Client: The site on phage protein GP46 mixes greasy and aromatic side chains with polar groups and a strand's backbone. How does a minibinder cover the first kind while finding partners for the rest?

The target sequence is: MKYFKLNALTAPISQKDGMTHAVLQSVYNYAESTKNDRARMDNNERGGTWSNELIEIVGSRDWTLKRAKLTDETLRLAKRFYEEALAWLIQQGHAKAIEVTVWREKPNQMGRNIMITLTDGSTFDVPLSKVDK

The starting binder, of 71 residues, is: SNDEEFQIALTMQFHRLKMKNRKLYKEIVDELVRKFGDGVVSDKDMIKVLRKYEKRMDKKILKEFLDILEN

This is the structural model for those sequences.
Amino acid sequence: MKYFKLNALTAPISQKDGMTHAVLQSVYNYAESTKNDRARMDNNERGGTWSNELIEIVGSRDWTLKRAKLTDETLRLAKRFYEEALAWLIQQGHAKAIEVTVWREKPNQMGRNIMITLTDGSTFDVPLSKVDK
Amino acid sequence: SNDEEFQIALTMQFHRLKMKNRKLYKEIVDELVRKFGDGVVSDKDMIKVLRKYEKRMDKKILKEFLDILEN
């Protein structure tokens, strides 16, 4: 039996729960790939989400790394892609600061964490599932 | 995780409903809040609520809801 947290729909983005849901949407949805992404992937998959109208930048380009070996460059790209995906939260004044941390949990597994500083100065983590490479 | 994927998929489907029919979206969310407050809603309870509105909901939107909830 699966459970849906209703506050995903009702919590304001200015509060911990609403911000958490905005972060998860930004990280887990596919943003449109760039020309450089497609060259690196050696394929023409574009990605993207139809719901961009609701949130100006929804999604991350990290899906373009799904076949990449877990090198230091892959870690740097993943961190940059998450920062890009979350930038709208700072630019629109919803968060004061966002810290993206990626690390090698195992030789072929990337750990991920997002730390949010809200406008009132409070901080919290949005831990993300680990990614197998 | 499966829990994260379910949360994201169902949230996005509610946004699709909102874009298609904001009035219906508000009615459904208001009922969910009345019944469950700030808590969690099981997939079975969600289906029961959504089915009450099935004649007023776009058939594709409803099918997509059920695909998420029943899988």
């Amino acid at each position: 039996m699966k459970y849906f947290k209703l506050n995903a729909l009702t919590a304001p983005i200015s509060q911990k729960d609403g911000m958490t849901h905005a972060v998860l949407q930004s990280v887990y949805n596919y943003a449109e790939s760039t020309k450089n992404d497609r060259a690196r992937m050696d394929n023409n998959e574009r990605g993207g989400t139809w719901s961009n109208e609701l949130i100006e930048i929804v999604g991350s380009r990290d899906w373009t790394l799904k076949r990449a070996k877990l090198t230091d460059e892959t870690l740097r790209l993943a961190k940059r892609f998450y920062e890009e995906a979350l930038a709208w939260l700072i630019q629109q004044g919803h968060a004061k600061a966002i810290e993206v941390t990626v690390w090698r949990e195992k030789p072929n597994q990337m750990g991920r964490n997002i730390m949010i500083t809200l406008t009132d100065g409070s901080t919290f983590d949005v831990p993300l599932s680990k990614v197998d490479k | 995780s499966n829990d994260e994927e379910f949360q994201i998929a169902l949230t996005m489907q509610f946004h699709r409903l909102k874009m298609k029919n904001r009035k219906l979206y508000k009615e459904i969310v208001d009922e969910l809040v009345r019944k469950f407050g700030d808590g969690v809603v099981s997939d079975k309870d969600m289906i029961k609520v959504l089915r009450k509105y099935e004649k007023r909901m776009d058939k594709k939107i409803l099918k997509e809801f059920l695909d998420i909830l029943e899988n």

Consultant: We can follow that through substitutions in the binder, each step made on the best design so far, the incumbent. All the structures and outcomes are computed predictions about the interface, not measurements.

Client: Good or bad for binding: tyrosine 25 to histidine, leucine 32 to isoleucine and methionine 46 to glycine?

Consultant: Very bad, by prediction. In the starting binder, Met46 rests on target Phe4, Leu32 meets target Leu6, and Tyr25 grazes target Leu9. The variant cannot be placed reliably. Glycine may remove packing and loosen the third helix, but no single substitution can be blamed.

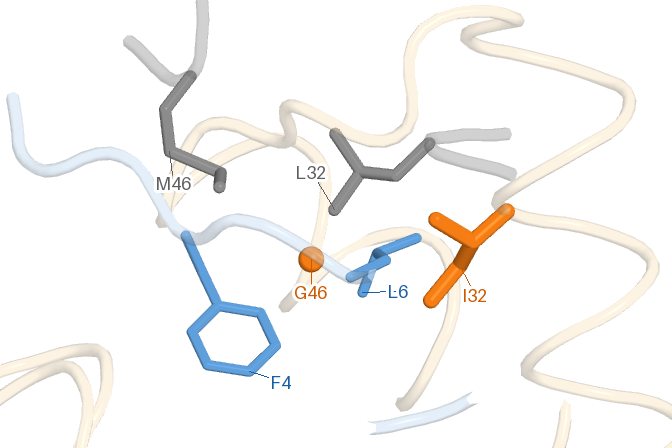
Leucine 32 to isoleucine and methionine 46 to glycine, with old side chains gray, new ones orange, and target Phe4 and Leu6 blue. Each close-up shows one of several predicted models, with close polar atoms joined by dashes; the discussion ignores those that don't recur across predictions.

Client: Do histidine 15 to isoleucine, arginine 16 to lysine and methionine 19 to arginine make it a weaker binder?

Consultant: No, a stronger one is predicted, and it becomes the incumbent. The pose shifts, and these first-helix positions leave target Trp50 and Leu54. Ile15 lies against target His21, Leu24, Gln25 and Tyr28. Lys16 also meets Tyr28, while Arg19 hydrogen-bonds to it and touches target Tyr30. Together they probably cover this largely helical patch better.

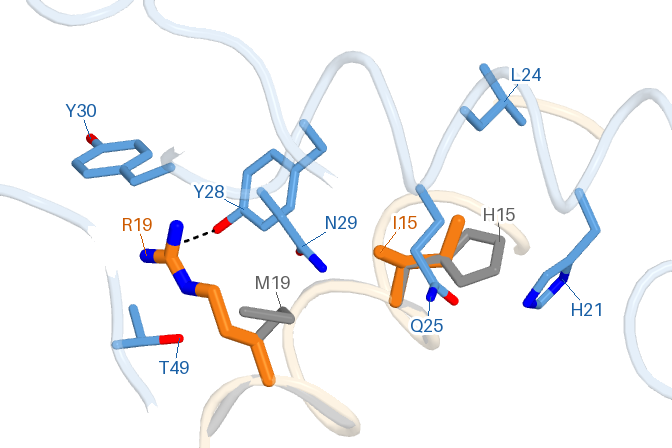
Histidine 15 to isoleucine and methionine 19 to arginine near target His21, Leu24, Gln25, Tyr28 and Tyr30, with the old binder laid onto the new pose.

Client: Would arginine 22 to aspartate, tyrosine 25 to methionine and valine 41 to isoleucine bind better or worse than the incumbent?

Consultant: Far worse, as modelled. Binder position 22 loses its salt bridge to target Glu56, and the pose moves. Met25 only brushes target Leu9, while Ile41 keeps the strand's contacts with target Phe4 and Leu6. Charge reversal may contribute, but it is not isolated here.

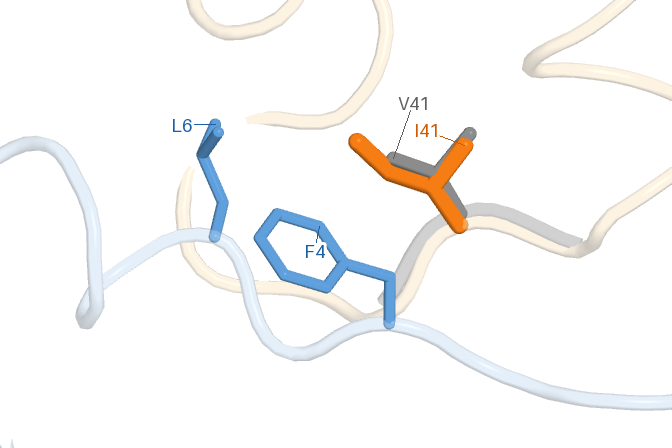
Valine 41 to isoleucine beside target Phe4 and Leu6, with the old binder laid onto the new pose.

Client: Is the isoleucine 8 to leucine variant a stronger binder than the incumbent?

Consultant: No, it is predicted to be equivalent, so Ile8 stays. This first-helix side chain trades target Leu24 for Pro127, plausibly exchanging one nonpolar contact for another of similar worth.

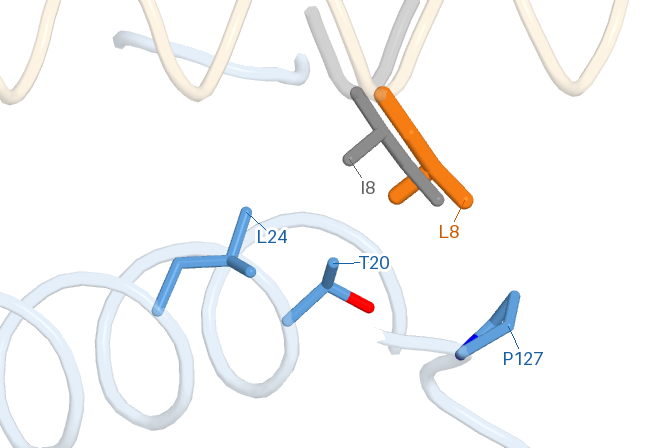
Isoleucine 8 to leucine near target Thr20, Leu24 and Pro127.

Client: True or false: leucine 10 to methionine would outperform the incumbent.

Consultant: False, the predictions tie, and Leu10 remains. Both side chains reach from the first helix to target Phe4, whose ring seems content with either nonpolar partner. Binder Gln7 adds contact with target Lys5, to no evident benefit.

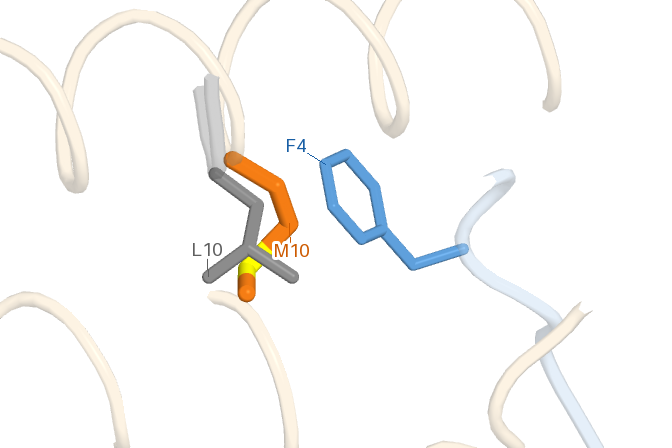
Leucine 10 to methionine beside target Phe4.

Client: Good or bad for binding: asparagine 71 to arginine?

Consultant: Neither, by prediction, so it is not kept. The binder's terminal residue only skims target Lys2 in either form, probably too lightly for the added charge to matter.

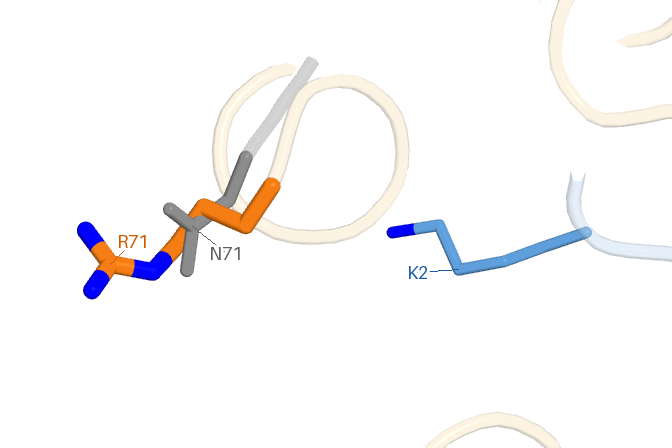
Asparagine 71 to arginine near target Lys2.

Client: Does isoleucine 15 to phenylalanine make this a weaker binder?

Consultant: Yes, weaker in the prediction. Ile15 fits among target His21, Leu24, Gln25 and Tyr28, whereas Phe15, in a shifted pose, hardly reaches target Ala8 and Leu9. Binder Thr11 and Met12 also lose target Leu24. I infer that the rigid ring fits this spot less well than a compact, branched chain.

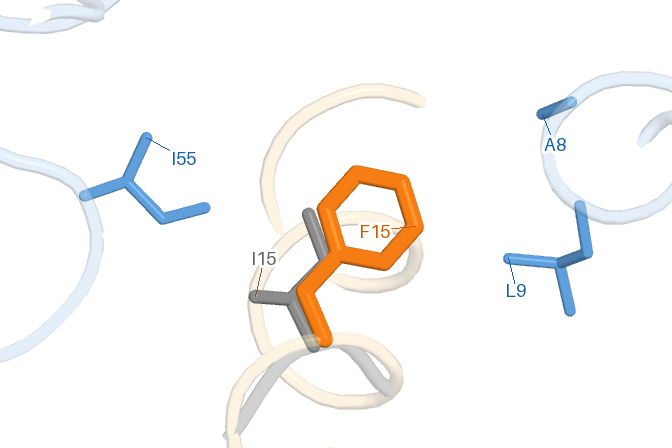
Isoleucine 15 to phenylalanine near target Ala8, Leu9 and Ile55, with the old binder laid onto the new pose.

Client: Would the lysine 16 to histidine variant bind better or worse?

Consultant: Worse than the incumbent, as computed. Lys16 leans on target Tyr28, but histidine finds no lasting partner. Lysine's long, flexible chain probably reaches a ring that the shorter histidine cannot.

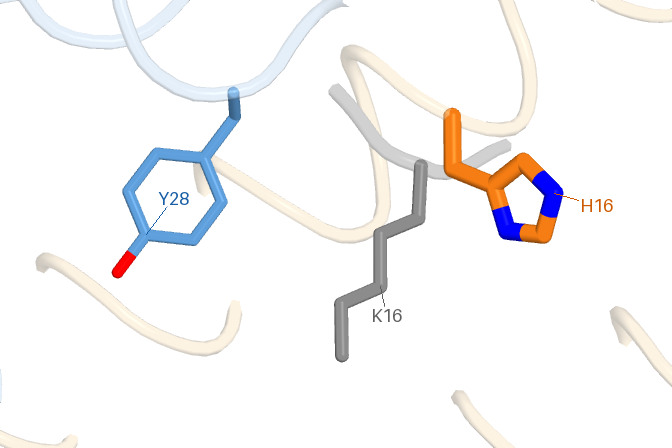
Lysine 16 to histidine near target Tyr28.

Client: Is the variant with glutamine 7 to glutamate, methionine 12 to tyrosine and lysine 18 to methionine a stronger binder?

Consultant: No, it is predicted to be far weaker, with no trustworthy bound arrangement. In the incumbent's first helix, Gln7 hydrogen-bonds to the backbone of target Tyr3 and Lys5, Met12 covers target Leu24 and Tyr28, and Lys18 hydrogen-bonds to target His21 and Gln25. Lost donors and added bulk could both hurt, and this step cannot separate them.

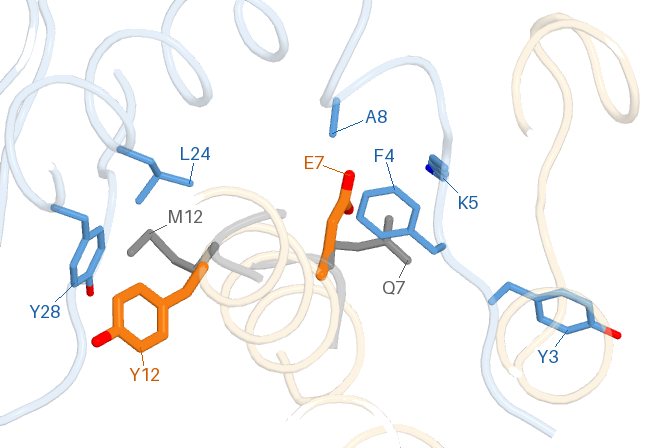
Glutamine 7 to glutamate and methionine 12 to tyrosine near target Tyr3, Phe4, Lys5, Leu24 and Tyr28.

Client: True or false: isoleucine 8 to leucine, arginine 19 to methionine and leucine 62 to phenylalanine would outperform the incumbent.

Consultant: False, a tie is expected, and none is kept. Position 19 gives up its hydrogen bond to target Tyr28 but settles against target Gln25 and Asn29, perhaps in compensation. Leu8 merely grazes target Leu24 and Pro127, and position 62, in the fourth helix, has no steady contact either way.

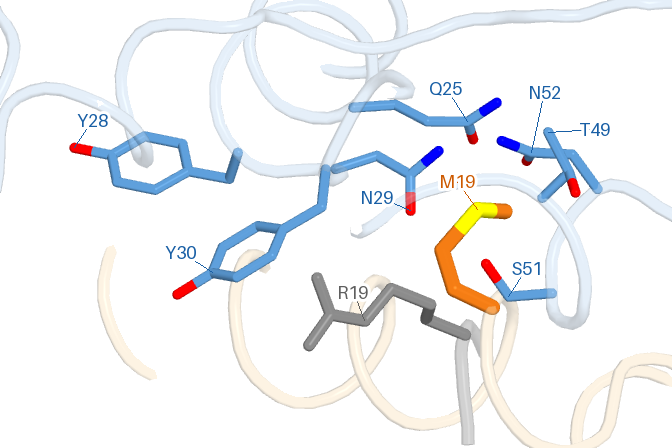
Arginine 19 to methionine near target Gln25, Tyr28, Asn29 and Tyr30.

Client: Good or bad for binding: methionine 12 to valine?

Consultant: Good, by prediction, and Val12 joins the incumbent. It touches target Leu24 and Tyr28 just as methionine does, while binder Lys18 loses its hydrogen bond to target His21, so the contacts don't explain the gain. Possibly the shorter chain gives up less freedom on binding.

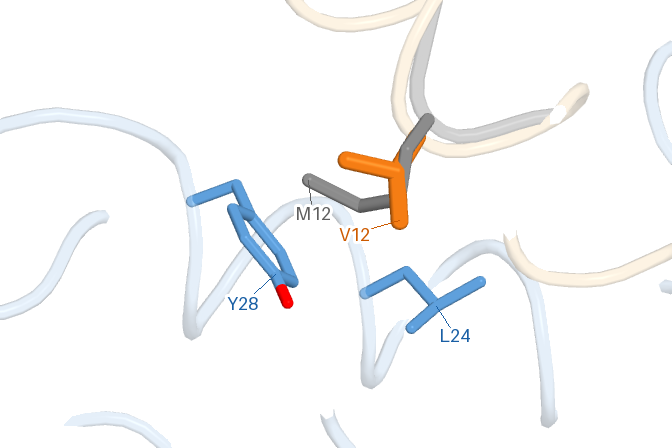
Methionine 12 to valine beside target Leu24 and Tyr28.

Client: Do arginine 22 to histidine, valine 41 to methionine and asparagine 71 to aspartate weaken the binder?

Consultant: No, predicted binding is about unchanged, and the incumbent stands. Its Arg22, in the second helix, now forms a salt bridge with target Glu53, which histidine replaces with simple contact. Met41 keeps the backbone bond to target Phe4 and touches both that residue and target Leu6. Asp71 only brushes target Lys2. Small gains and losses may cancel.

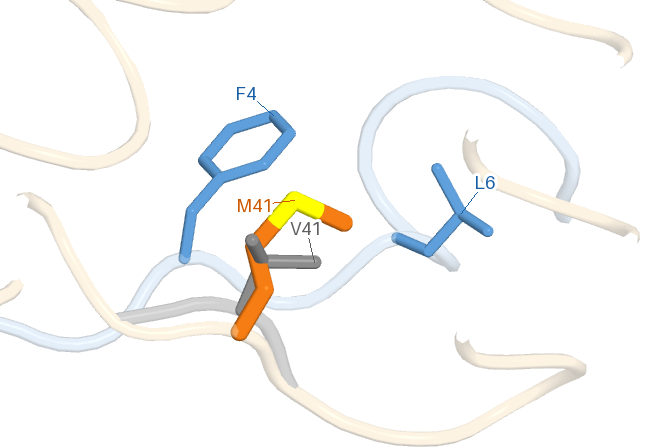
Valine 41 to methionine beside target Phe4 and Leu6.

Client: Would arginine 22 to tyrosine with aspartate 43 to threonine bind better or worse?

Consultant: Neither; it is modelled as about the same and is not adopted. Tyr22 rests against target Glu53 without the salt bridge. Thr43, in the third helix, loses target Met1 and a hydrogen bond to target Lys2, but keeps the backbone-to-backbone bond with that lysine, which may be what matters more.

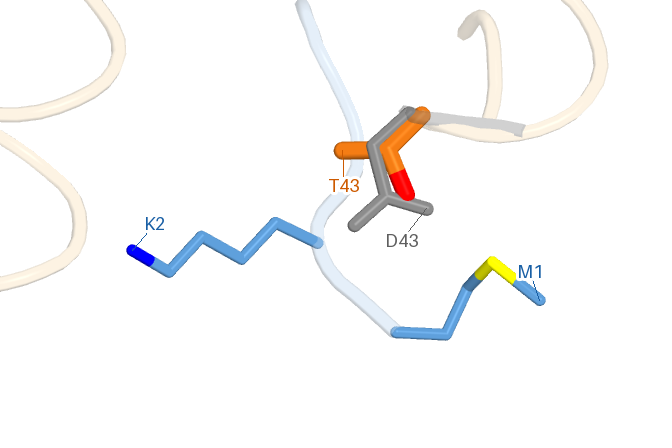
Aspartate 43 to threonine beside target Met1 and Lys2.

Client: Is the variant with leucine 10 to methionine and arginine 19 to methionine stronger than the incumbent?

Consultant: No, equivalent by prediction, so neither carries forward. Met10 again covers target Phe4. Met19 loses arginine's hydrogen bonds to target Tyr30 and the backbone of target Tyr28, yet lies against target Asn29 and Tyr30. Those bonds apparently add little.

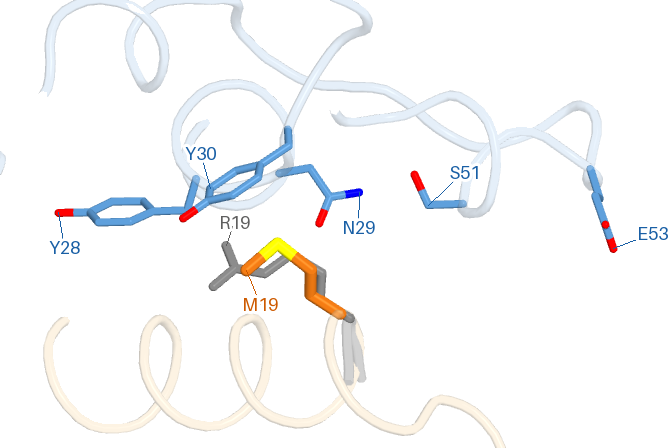
Arginine 19 to methionine near target Tyr28, Asn29 and Tyr30.

Client: True or false: leucine 10 to aspartate would outperform the incumbent.

Consultant: False, it is expected to underperform. Asp10 still touches target Phe4, so the likely cause is the chemistry of that contact. A carboxylate is costly to strip of water beside a nonpolar ring, a cost that leucine and methionine avoid.

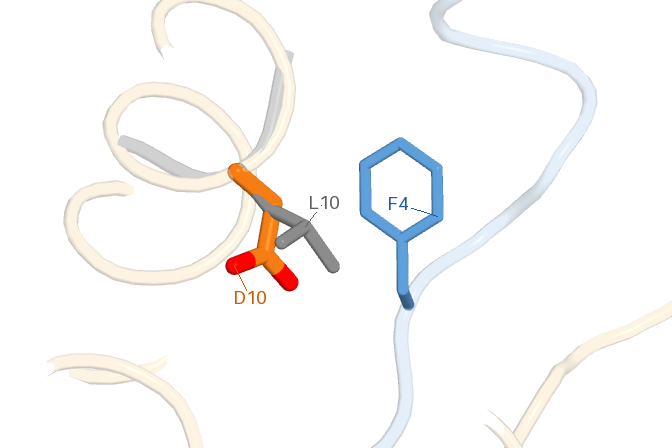
Leucine 10 to aspartate beside target Phe4.

Client: Good or bad for binding: arginine 19 to aspartate?

Consultant: Neither, as computed, and Arg19 stays. Aspartate exchanges the hydrogen bonds to target Tyr28 and Tyr30 for contact with target Asn29, while binder Lys18 regains its bond to target His21. With even a charge reversal tolerated, position 19 looks permissive.

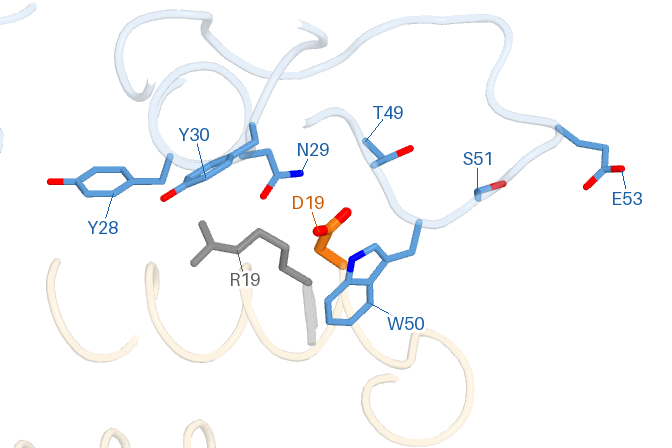
Arginine 19 to aspartate near target Tyr28, Asn29 and Tyr30.

Client: Do threonine 11 to glutamate and glutamine 13 to alanine make this a weaker binder?

Consultant: No, a stronger one is predicted, and both enter the incumbent. Thr11 meets only target Leu24; Glu11 also reaches target Phe4 and His21 and hydrogen-bonds to the histidine. Its longer stem and polar tip seem suited to this mixed surface. Position 13 has no steady target contact before or after, but alanine may stabilize the first helix, so the credit belongs to the pair.

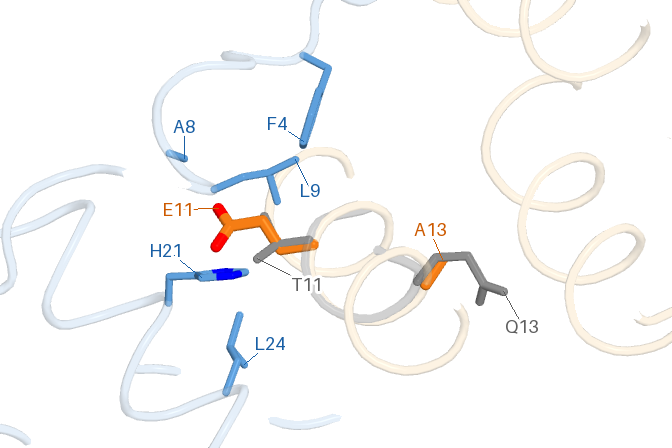
Threonine 11 to glutamate and glutamine 13 to alanine, with target Phe4, His21 and Leu24.

Client: Would glutamine 7 to glutamate, on its own, bind better or worse than the incumbent?

Consultant: Worse, in the prediction. Gln7 lies along target Phe4 and Lys5 and hydrogen-bonds to the latter's backbone. Glu7 only skims that strand, and binder Glu11 loses target Phe4. The shapes are similar, so the likely trouble is replacing an amide that donates hydrogen bonds with a charged group that cannot.

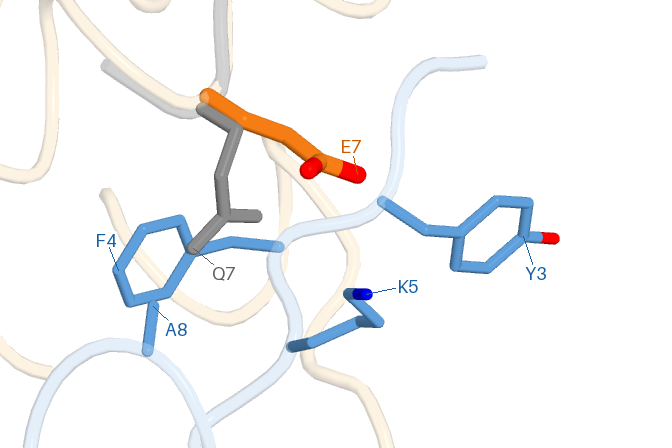
Glutamine 7 to glutamate near target Tyr3, Phe4, Lys5 and Ala8.

Client: Is the variant with phenylalanine 14 to tryptophan and leucine 32 to isoleucine a stronger binder?

Consultant: No, it is computed to be equivalent, and the incumbent holds. Trp14, in the first helix, still spans target Phe4 and Leu9, and Ile32, in the second, still meets target Leu6. Nearby contacts rearrange, but keeping each side chain's character seems sufficient.

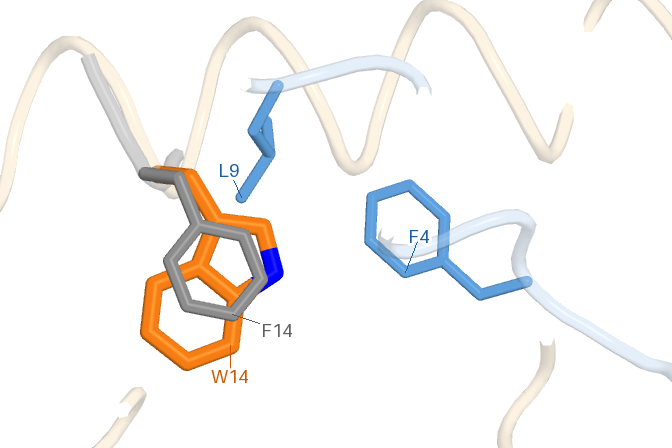
Phenylalanine 14 to tryptophan beside target Phe4 and Leu9.

Client: Which design comes out best overall?

Consultant: The one carrying Glu11, Val12, Ala13, Ile15, Lys16 and Arg19. It is predicted to bind far better than the start, with a confidently modelled interface.

Its sequence is: SNDEEFQIALEVAFIKLKRKNRKLYKEIVDELVRKFGDGVVSDKDMIKVLRKYEKRMDKKILKEFLDILEN

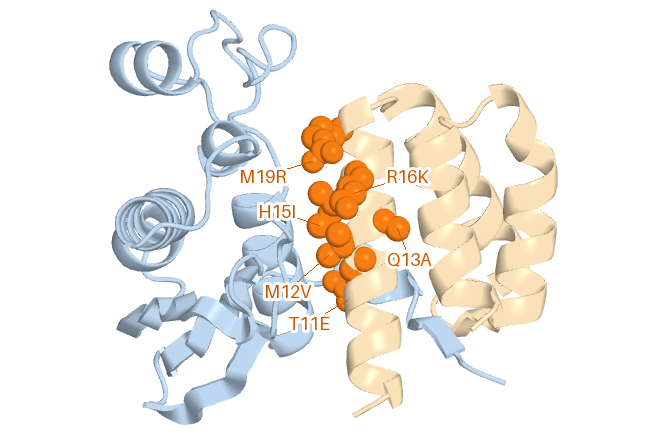
The whole final complex, with the target pale blue, the binder pale orange, and side chains that differ from the start as orange spheres.

Client: So what does this target want from a binder?

Consultant: The predictions favor a grip on two neighboring surfaces. Along the target's N-terminal stretch, binder Val41 and Asp43 pair backbone to backbone with target Phe4 and Lys2, and an amide at binder position 7 bonds to the backbone of target Lys5. Binder Phe6, Leu10, Phe14 and Met46 surround target Phe4, with methionine acceptable at 10 and tryptophan apparently so at 14.

On the target helix bearing His21, Leu24 and Tyr28, they favor compact, branched side chains at binder positions 12 and 15 and lysine's reach at 16. Glutamate at 11, favored together with alanine at 13, links the two surfaces. Binder positions 19 and 71 look forgiving, and 8 accepts leucine or isoleucine.

They argue against glutamate at 7, aspartate at 10, phenylalanine at 15 and histidine at 16. Glycine at 46, aspartate at 22 and tyrosine at 12 also deserve caution, though each appears only alongside other substitutions in the largest predicted losses.